Substitutions in a minibinder against a BFN domain-containing protein

A phenylalanine in a helix toward the C-terminus stood out at the binding site, because both helices of the starting design reached it. It belonged to the target, a bacterial BFN domain-containing protein, and the design was a 94-residue minibinder with a loop and a short strand between its helices. All structures and outcomes here were computed rather than measured, and real binding may differ.

Target sequence: MREMTIESVRLSLTNYQRVVILREKGTDRYLPIWIGPAEADAIAVRLQDVAVARPLTHDLLRNILDELGARVVYIVVNDLANDTFYARIVLEFNGRTLEIDSRPSDAIALAVRAEVPIFAEESVLDQAGVTLDEEPETEPAQAASEPVTPERTKPVDPQELEKLGAFKEFIEGLDLDDFDERRKS

Starting design: GERMKRRILRLLKKIREQLEAFYEKMYEYYEYYRKKYRKDQRLDNAKGKHKLWQDIYGSAGENYKQYIYYRDNKDVALYTLNLIKELEREVRNA

Here is the predicted structure of the unmutated complex.
Amino acid sequence: MREMTIESVRLSLTNYQRVVILREKGTDRYLPIWIGPAEADAIAVRLQDVAVARPLTHDLLRNILDELGARVVYIVVNDLANDTFYARIVLEFNGRTLEIDSRPSDAIALAVRAEVPIFAEESVLDQAGVTLDEEPETEPAQAASEPVTPERTKPVDPQELEKLGAFKEFIEGLDLDDFDERRKS
Amino acid sequence: GERMKRRILRLLKKIREQLEAFYEKMYEYYEYYRKKYRKDQRLDNAKGKHKLWQDIYGSAGENYKQYIYYRDNKDVALYTLNLIKELEREVRNA
């Protein structure tokens, strides 16, 4: 199994579903995993180190395990079948190793809280992983317009200026005190 | 006279310094979104074996929209900055 890090939690713009993207340590191989909105929030809150009481479910789960003396050792995304990812939570309790079947989202949320490693089986990475090659130095053809390079050769017209909100705001806020200082004295 | 020339140069310098700060800010945001957009593009073009992978980045346009916005603002800022520098040179040499 391969150790993974959490790259990001994203919203799919096609169907508005949440996706956690894992990255294999030391490589550019990535694994996207479908998750629910509440679980996405649970992961994102902990990644940002936000000290809030939400979500309580995964904090409660951790607290129950702690009170029972069960230690989370690691989690693993261990299978992908019929477009469904499966995970295991590996616990140590009274010198025994326990493996609990879990949704990947719950296992990841727990792993982040318990500060334990996240793994993925090689078979899962082979089935659903994506490796990024060297970045090509090309702009997308579907940008629809010609590149802004070469160098701009003409002034900004008023219609173009309205589309450049930040530059318009800058121009309107220019500090020209040398002109105004004659009148302020 | 020389007093007017110094006043004009002082004004142009003040504009240039504010514009330089603005350009640096726009360039910083441009670079940030350019890197995010390039990563989205690489992930979108990567061959995945799972159907969900292809859906994640197929409609992701927000990083691209921000990349273009800050690119255009920094390019206009740079053009204007070069004009100010040219004016400073002409006034100094007049």

That phenylalanine was target F167. Each mutant was made from and compared with the parent sequence, meaning the best design up to that point.

1. K47I replaced a lysine in the binder's first helix that had no stable contact with the target. The mutant was predicted to be a far tighter binder than the parent sequence. The binder shifted, and I47 settled against target I21 and P32. A branched hydrocarbon probably suited this nonpolar patch better than a charge that is costly to bury. K47I was carried forward.

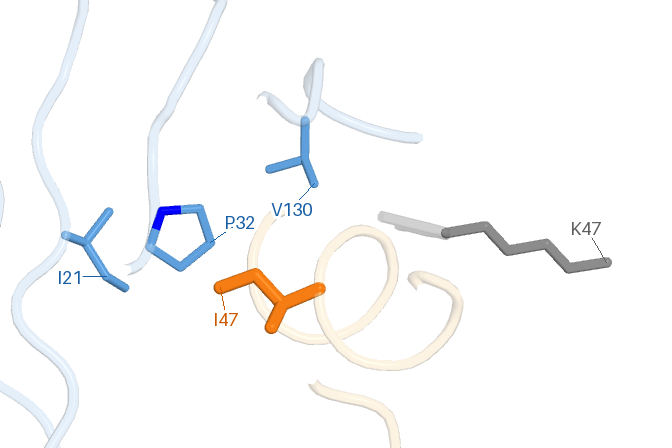
K47I with target I21, P32 and V130, the old binder laid onto the new pose, with the old side chain gray, the new one orange and target residues blue. Dashes in these pictures mark polar contacts in a single prediction; the text goes by what most predictions agree on, which may be fewer bonds.

2. K14N/V76W/L78F altered both helices. K14 had formed a salt bridge with target D177, V76 had nestled against target V156, L164 and F167, and L78 had lacked a steady partner. Modeling suggested that the binder lost affinity. In a shifted pose, N14 held no contact, W76 lay on target K168, I171 and E172, and F78 met target S145. Tryptophan may have been too large for the valine's niche, though the lost salt bridge could also have mattered.

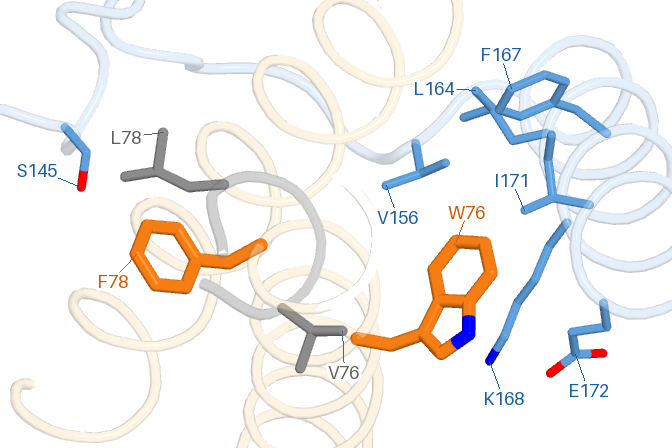
V76W and L78F with target S145, V156, L164, F167, K168, I171 and E172.

3. D44N/I56L changed a first-helix aspartate paired with target R10 and a strand isoleucine resting on target V19 and W34. There was reason to expect weaker binding. The binder moved, N44 hydrogen-bonded to target R10, and L56 touched target L11. Trading a charge pair for a neutral hydrogen bond was a plausible cost, but this mutant did not separate the substitutions.

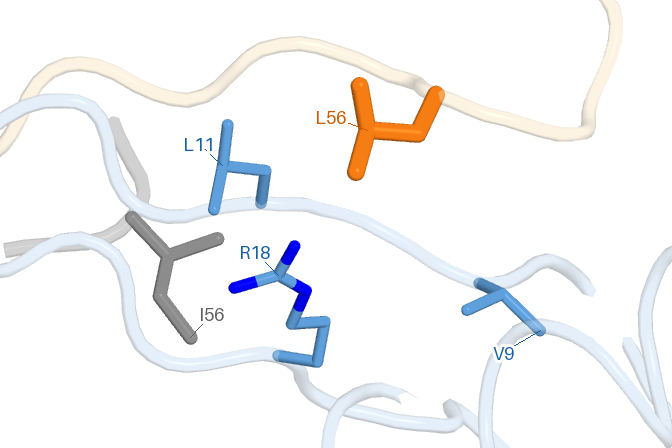
I56L with target V9, L11 and R18, the old binder overlaid on the new pose.

4. M26T/Y67N replaced a first-helix methionine touching target A166 and a second-helix tyrosine with no lasting contact. The predicted strength of binding stayed about the same. Neither new residue engaged the target, which suggested that the methionine's contact was dispensable in this pose. The parent sequence was kept.

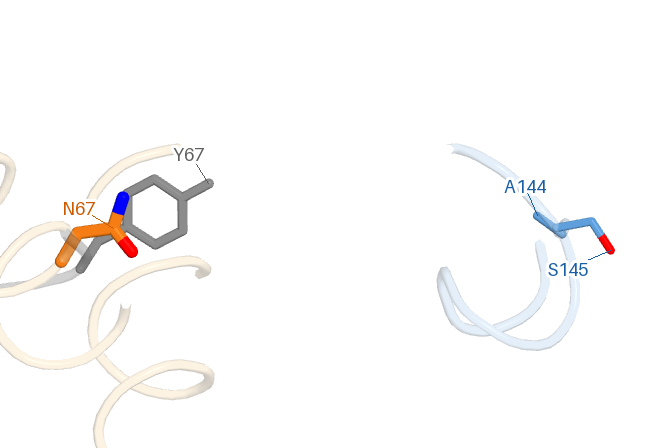
Y67N with target A144 and S145.

5. F22H/N45T/V76R involved F22, which had reached from the first helix to target A166, F167 and F170, and V76, which had met target V156, L164 and F167. N45 had made no steady contact. The mutant showed a large loss in computed affinity. The pose changed, H22 lost target F167, and R76 kept only F167. Polar groups probably fitted these hydrophobic surfaces poorly, although no single substitution could be blamed.

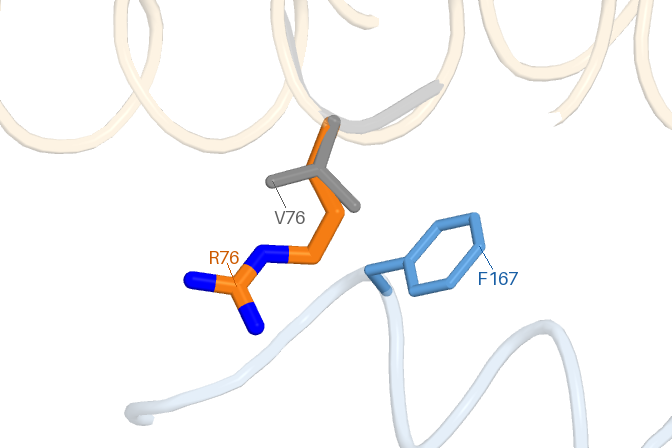
V76R with target F167, the old binder superimposed on the new pose.

6. In L19V/F22Y/W53A, L19 had touched target F170, F22 had covered target A166, F167 and F170, and the strand's W53 had lain against target P32, W34, F85 and A128. The result was a looser predicted binder than the parent sequence. V19 and Y22 kept those contacts, and Y22 added a hydrogen bond to the backbone of target F167. In a shifted pose, A53 paired with the backbone of target L11 and touched target L13. The new bonds perhaps failed to repay the loss of tryptophan's broad surface.

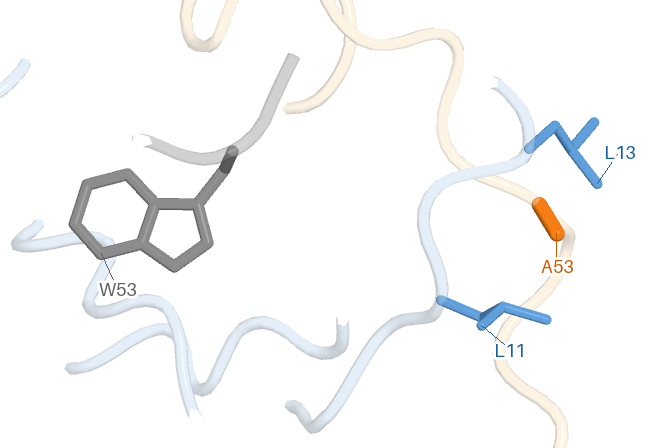
W53A with target L11 and L13, the old binder laid onto the new pose.

7. D44N alone neutralized the aspartate that had formed a salt bridge with target R10. Modeling suggested a drop in affinity. N44 found no stable partner, and binder W53 and D55 lost their respective contacts with target A128 and S12. The negative charge therefore appeared useful, and its removal could have accounted for the outcome of mutant 3.

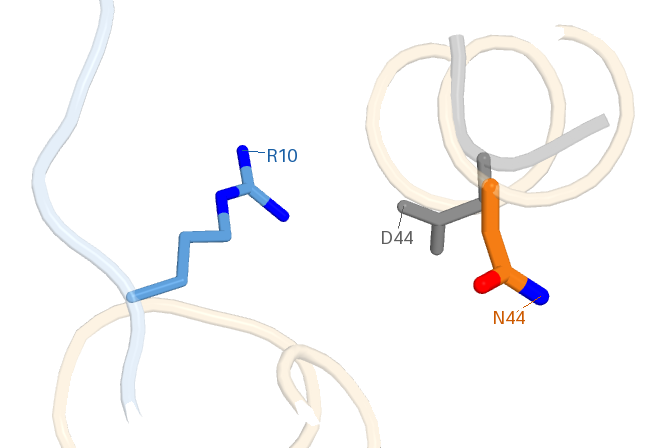
D44N with target R10.

8. F22I/L52M replaced the ring lying on target A166, F167 and F170, along with a loop leucine touching target D83 and A128. Binding was expected to be far weaker. The binder could not be placed reliably on the target, so there were no new contacts to interpret or to show which substitution was responsible.

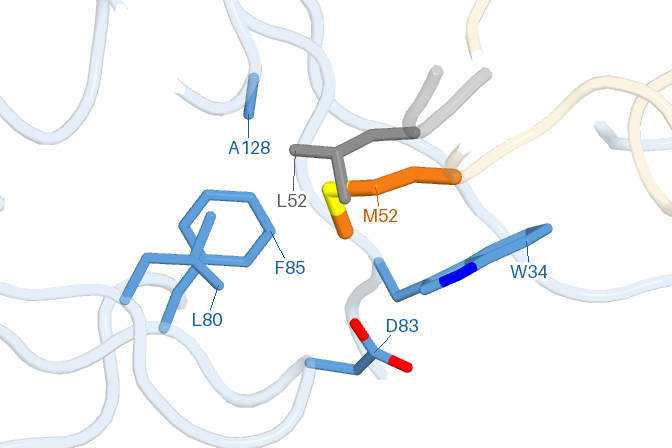
L52M with target W34, L80, D83, F85 and A128.

9. In R34Y/N73Y/Y79Q, R34 had no regular partner. On the second helix, N73 had touched target L164 and hydrogen-bonded to the backbone of target F167, while Y79 had leaned on target R152 and K154. The predicted strength of binding shrank sharply. No dependable pose emerged. Losing the small amide's hydrogen bond or the tyrosine's packing might have unseated that helix, but neither was tested alone.

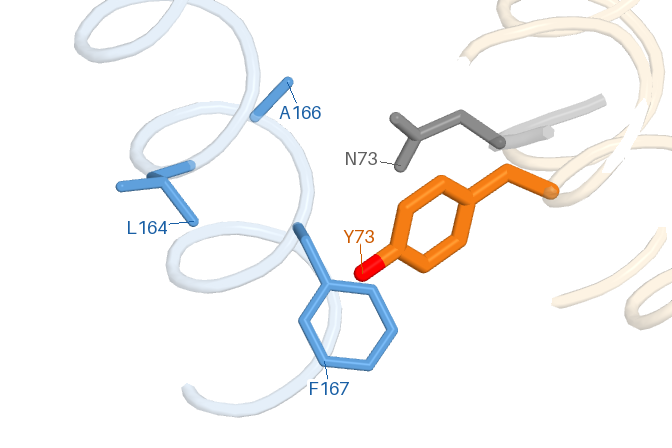
N73Y with target L164, A166 and F167.

10. F22I by itself removed the ring that had contacted target A166, F167 and F170. The mutant showed a large loss in predicted affinity relative to the parent sequence. Its position on the target was again uncertain, so F22I was enough to reproduce the result of mutant 8. Isoleucine is hydrophobic but shorter and branched near the backbone, and it probably could not fill the space beside the target's aromatic rings.

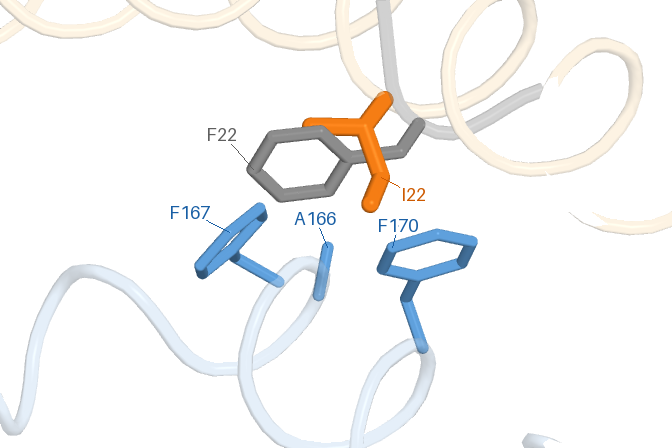
F22I with target A166, F167 and F170.

11. D40Q changed another first-helix aspartate that had lain against target R10 in a salt bridge. The mutant was modeled as a looser binder than the parent sequence. Q40 still touched that arginine without the charge pairing, and several salt bridges elsewhere rearranged or disappeared. In this pose, target R10 seemed to prefer an acid to an amide.

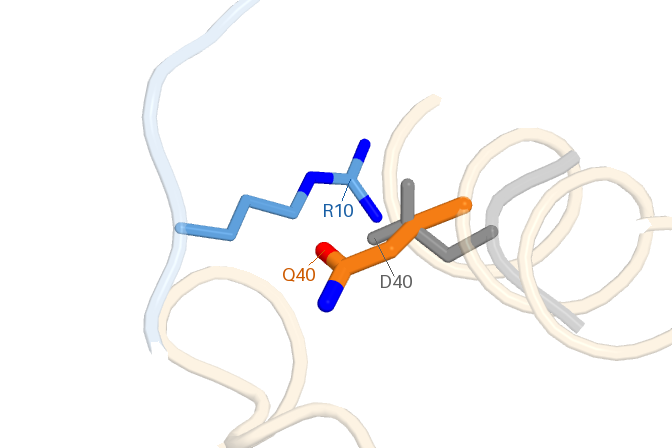
D40Q with target R10.

12. R42V shortened a first-helix arginine that had run along target L132 and E135 and hydrogen-bonded to the backbone of target D133. Modeling indicated that the binder lost affinity. V42 retained only target L132, and the salt bridge from binder R38 to target E135 also went. Valine likely lacked the reach and hydrogen-bond donors for this acidic loop.

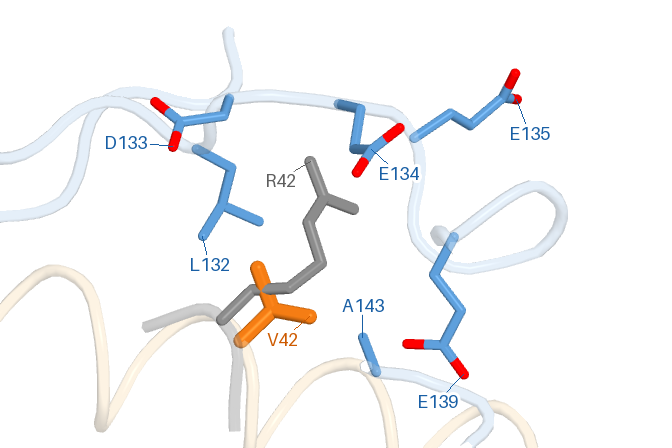
R42V with target L132, D133, E134, E135, E139 and A143.

13. K49P/I56L replaced a loop lysine without a steady contact and the strand isoleucine on target V19 and W34. There was reason to expect stronger binding. P49 stayed free of the target, but the pose shifted. L56 paired backbone to backbone with target V9, packed against target V9 and L11, and made a backbone hydrogen bond to target Q48. Binder L52 paired with target L13, while binder D40 gave up its salt bridge. Proline may have stiffened the loop in a shape that let the strands align, though neither substitution was isolated. Both were carried forward.

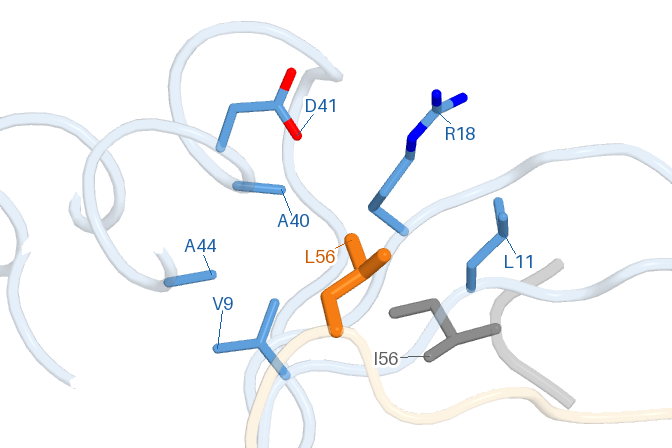
I56L with target V9, L11, R18, A40, D41 and A44, the old binder overlaid on the new pose.

14. L43R put a charge where a first-helix leucine had rested on target I21, Y30 and L132. The computed strength of binding fell. R43 kept target Y30 and formed a salt bridge with target E7, but sat close to the positive target R10. Repulsion and lost hydrophobic packing probably outweighed the new pair.

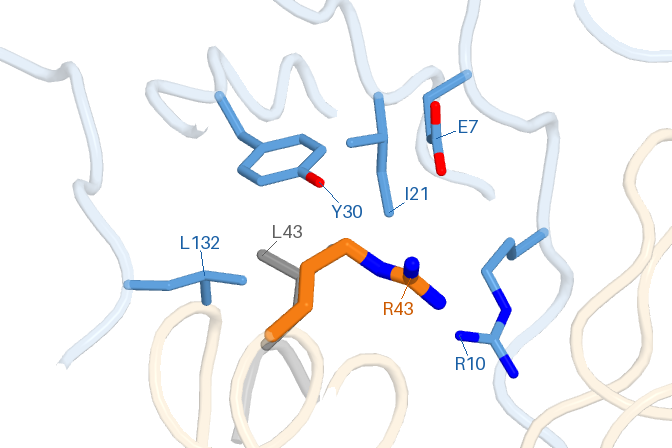
L43R with target E7, R10, I21, Y30 and L132.

15. R7I/F22L changed R7, which had touched target F179 from the start of the first helix, and F22, on target A166, F167 and F170. The mutant showed a loss in predicted affinity. I7 only grazed target F179, L22 no longer reached target A166, and binder I15 came away from target L176. Reduced packing at either substituted site could have been the cause.

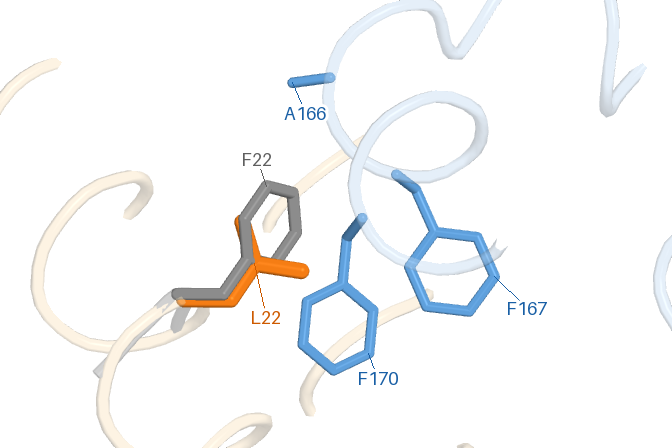
F22L with target A166, F167 and F170.

16. In L52E/D55E/K85E, the loop's L52 had packed and paired backbones with target L13, the strand's D55 had formed a salt bridge with target R10, and the second helix's K85 had no stable contact. The mutant was predicted to be a tighter binder than the parent sequence. E52 preserved the leucine's interactions, E55 merely brushed target S8, V9 and R10, and E85 remained unengaged. These contacts did not explain the gain. All three substitutions were carried forward.

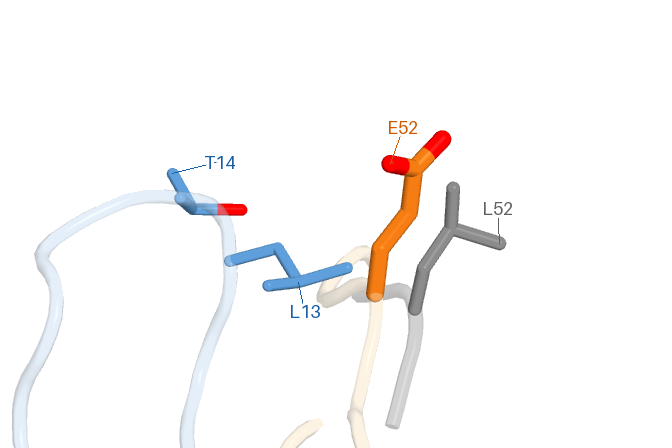
L52E with target L13 and T14.

17. R7T/L56D replaced the arginine on target F179 and the strand leucine that had engaged target V9, L11 and Q48. Modeling suggested that the binder lost a great deal of affinity. T7 still touched target F179, but D56 held no contact, and binder E52 and Y57 lost their packing on target L13 and I6, respectively. A carboxylate facing nonpolar side chains probably disrupted the strand pairing, although R7T could have contributed.

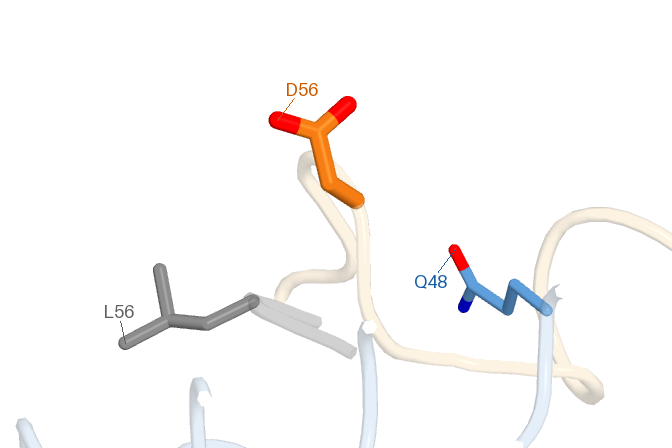
L56D with target Q48, the old binder superimposed on the new pose.

18. In F22M/Y67H/R71S, F22 had occupied its site on target A166, F167 and F170. On the second helix, Y67 had hydrogen-bonded to target E146 and R71 had skimmed target T149. Binding was expected to be weaker. M22 and H67 kept the same partners, S71 had none, and binder Q18 lost its hold on target L174 and D175. Flexible methionine may have supported this region less well than a rigid ring, but its effect was not isolated.

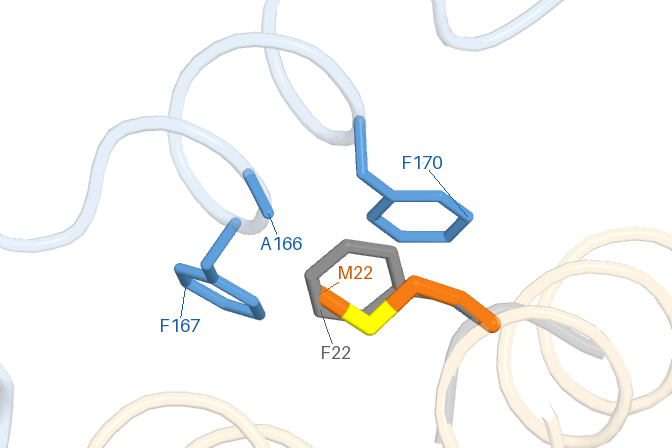
F22M with target A166, F167 and F170.

The best design was mutant 16, which carried K47I/K49P/L52E/D55E/I56L/K85E. It was predicted to bind far more strongly than the starting design, and its interface was modeled with confidence.

Final design: GERMKRRILRLLKKIREQLEAFYEKMYEYYEYYRKKYRKDQRLDNAIGPHKEWQELYGSAGENYKQYIYYRDNKDVALYTLNLIEELEREVRNA

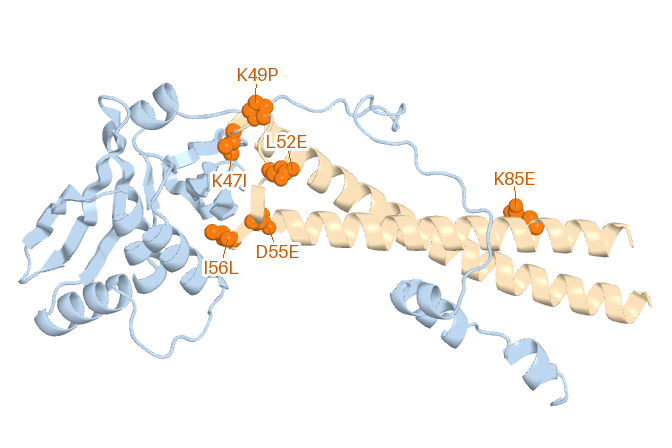
The whole final complex, with the target pale blue, the binder pale orange and the side chains that differ from the start as orange spheres.

Against the target's C-terminal region, the predictions favored phenylalanine at binder position 22, facing target A166, F167 and F170. Every mutant that replaced it fared worse, though only isoleucine was tested alone. Binder L11, I15 and L19 extended this nonpolar face. On the evidence of combined substitutions, the second helix was best served by a small amide at 73, a compact hydrophobe at 76 and tyrosine at 79.

Against the target's strands, the predictions favored aliphatic side chains at binder positions 43, 47 and 56, with isoleucine at 47 giving the clearest single gain. They also favored backbone pairing with target V9, L11 and L13, as in the design with proline at 49 and leucine at 56, and binder W53 and Y57 supplied aromatic packing alongside. Arginine at 42 suited the target's acidic loop, and aspartate at 44 suited target R10, whereas aspartate at 40 paired with that arginine only in the earlier poses. The changes to avoid, as modeled, were charges at 43, 47 or 56, bulky residues at 76, removal of the charges at 42 and 44, and loss of the phenyl ring at 22.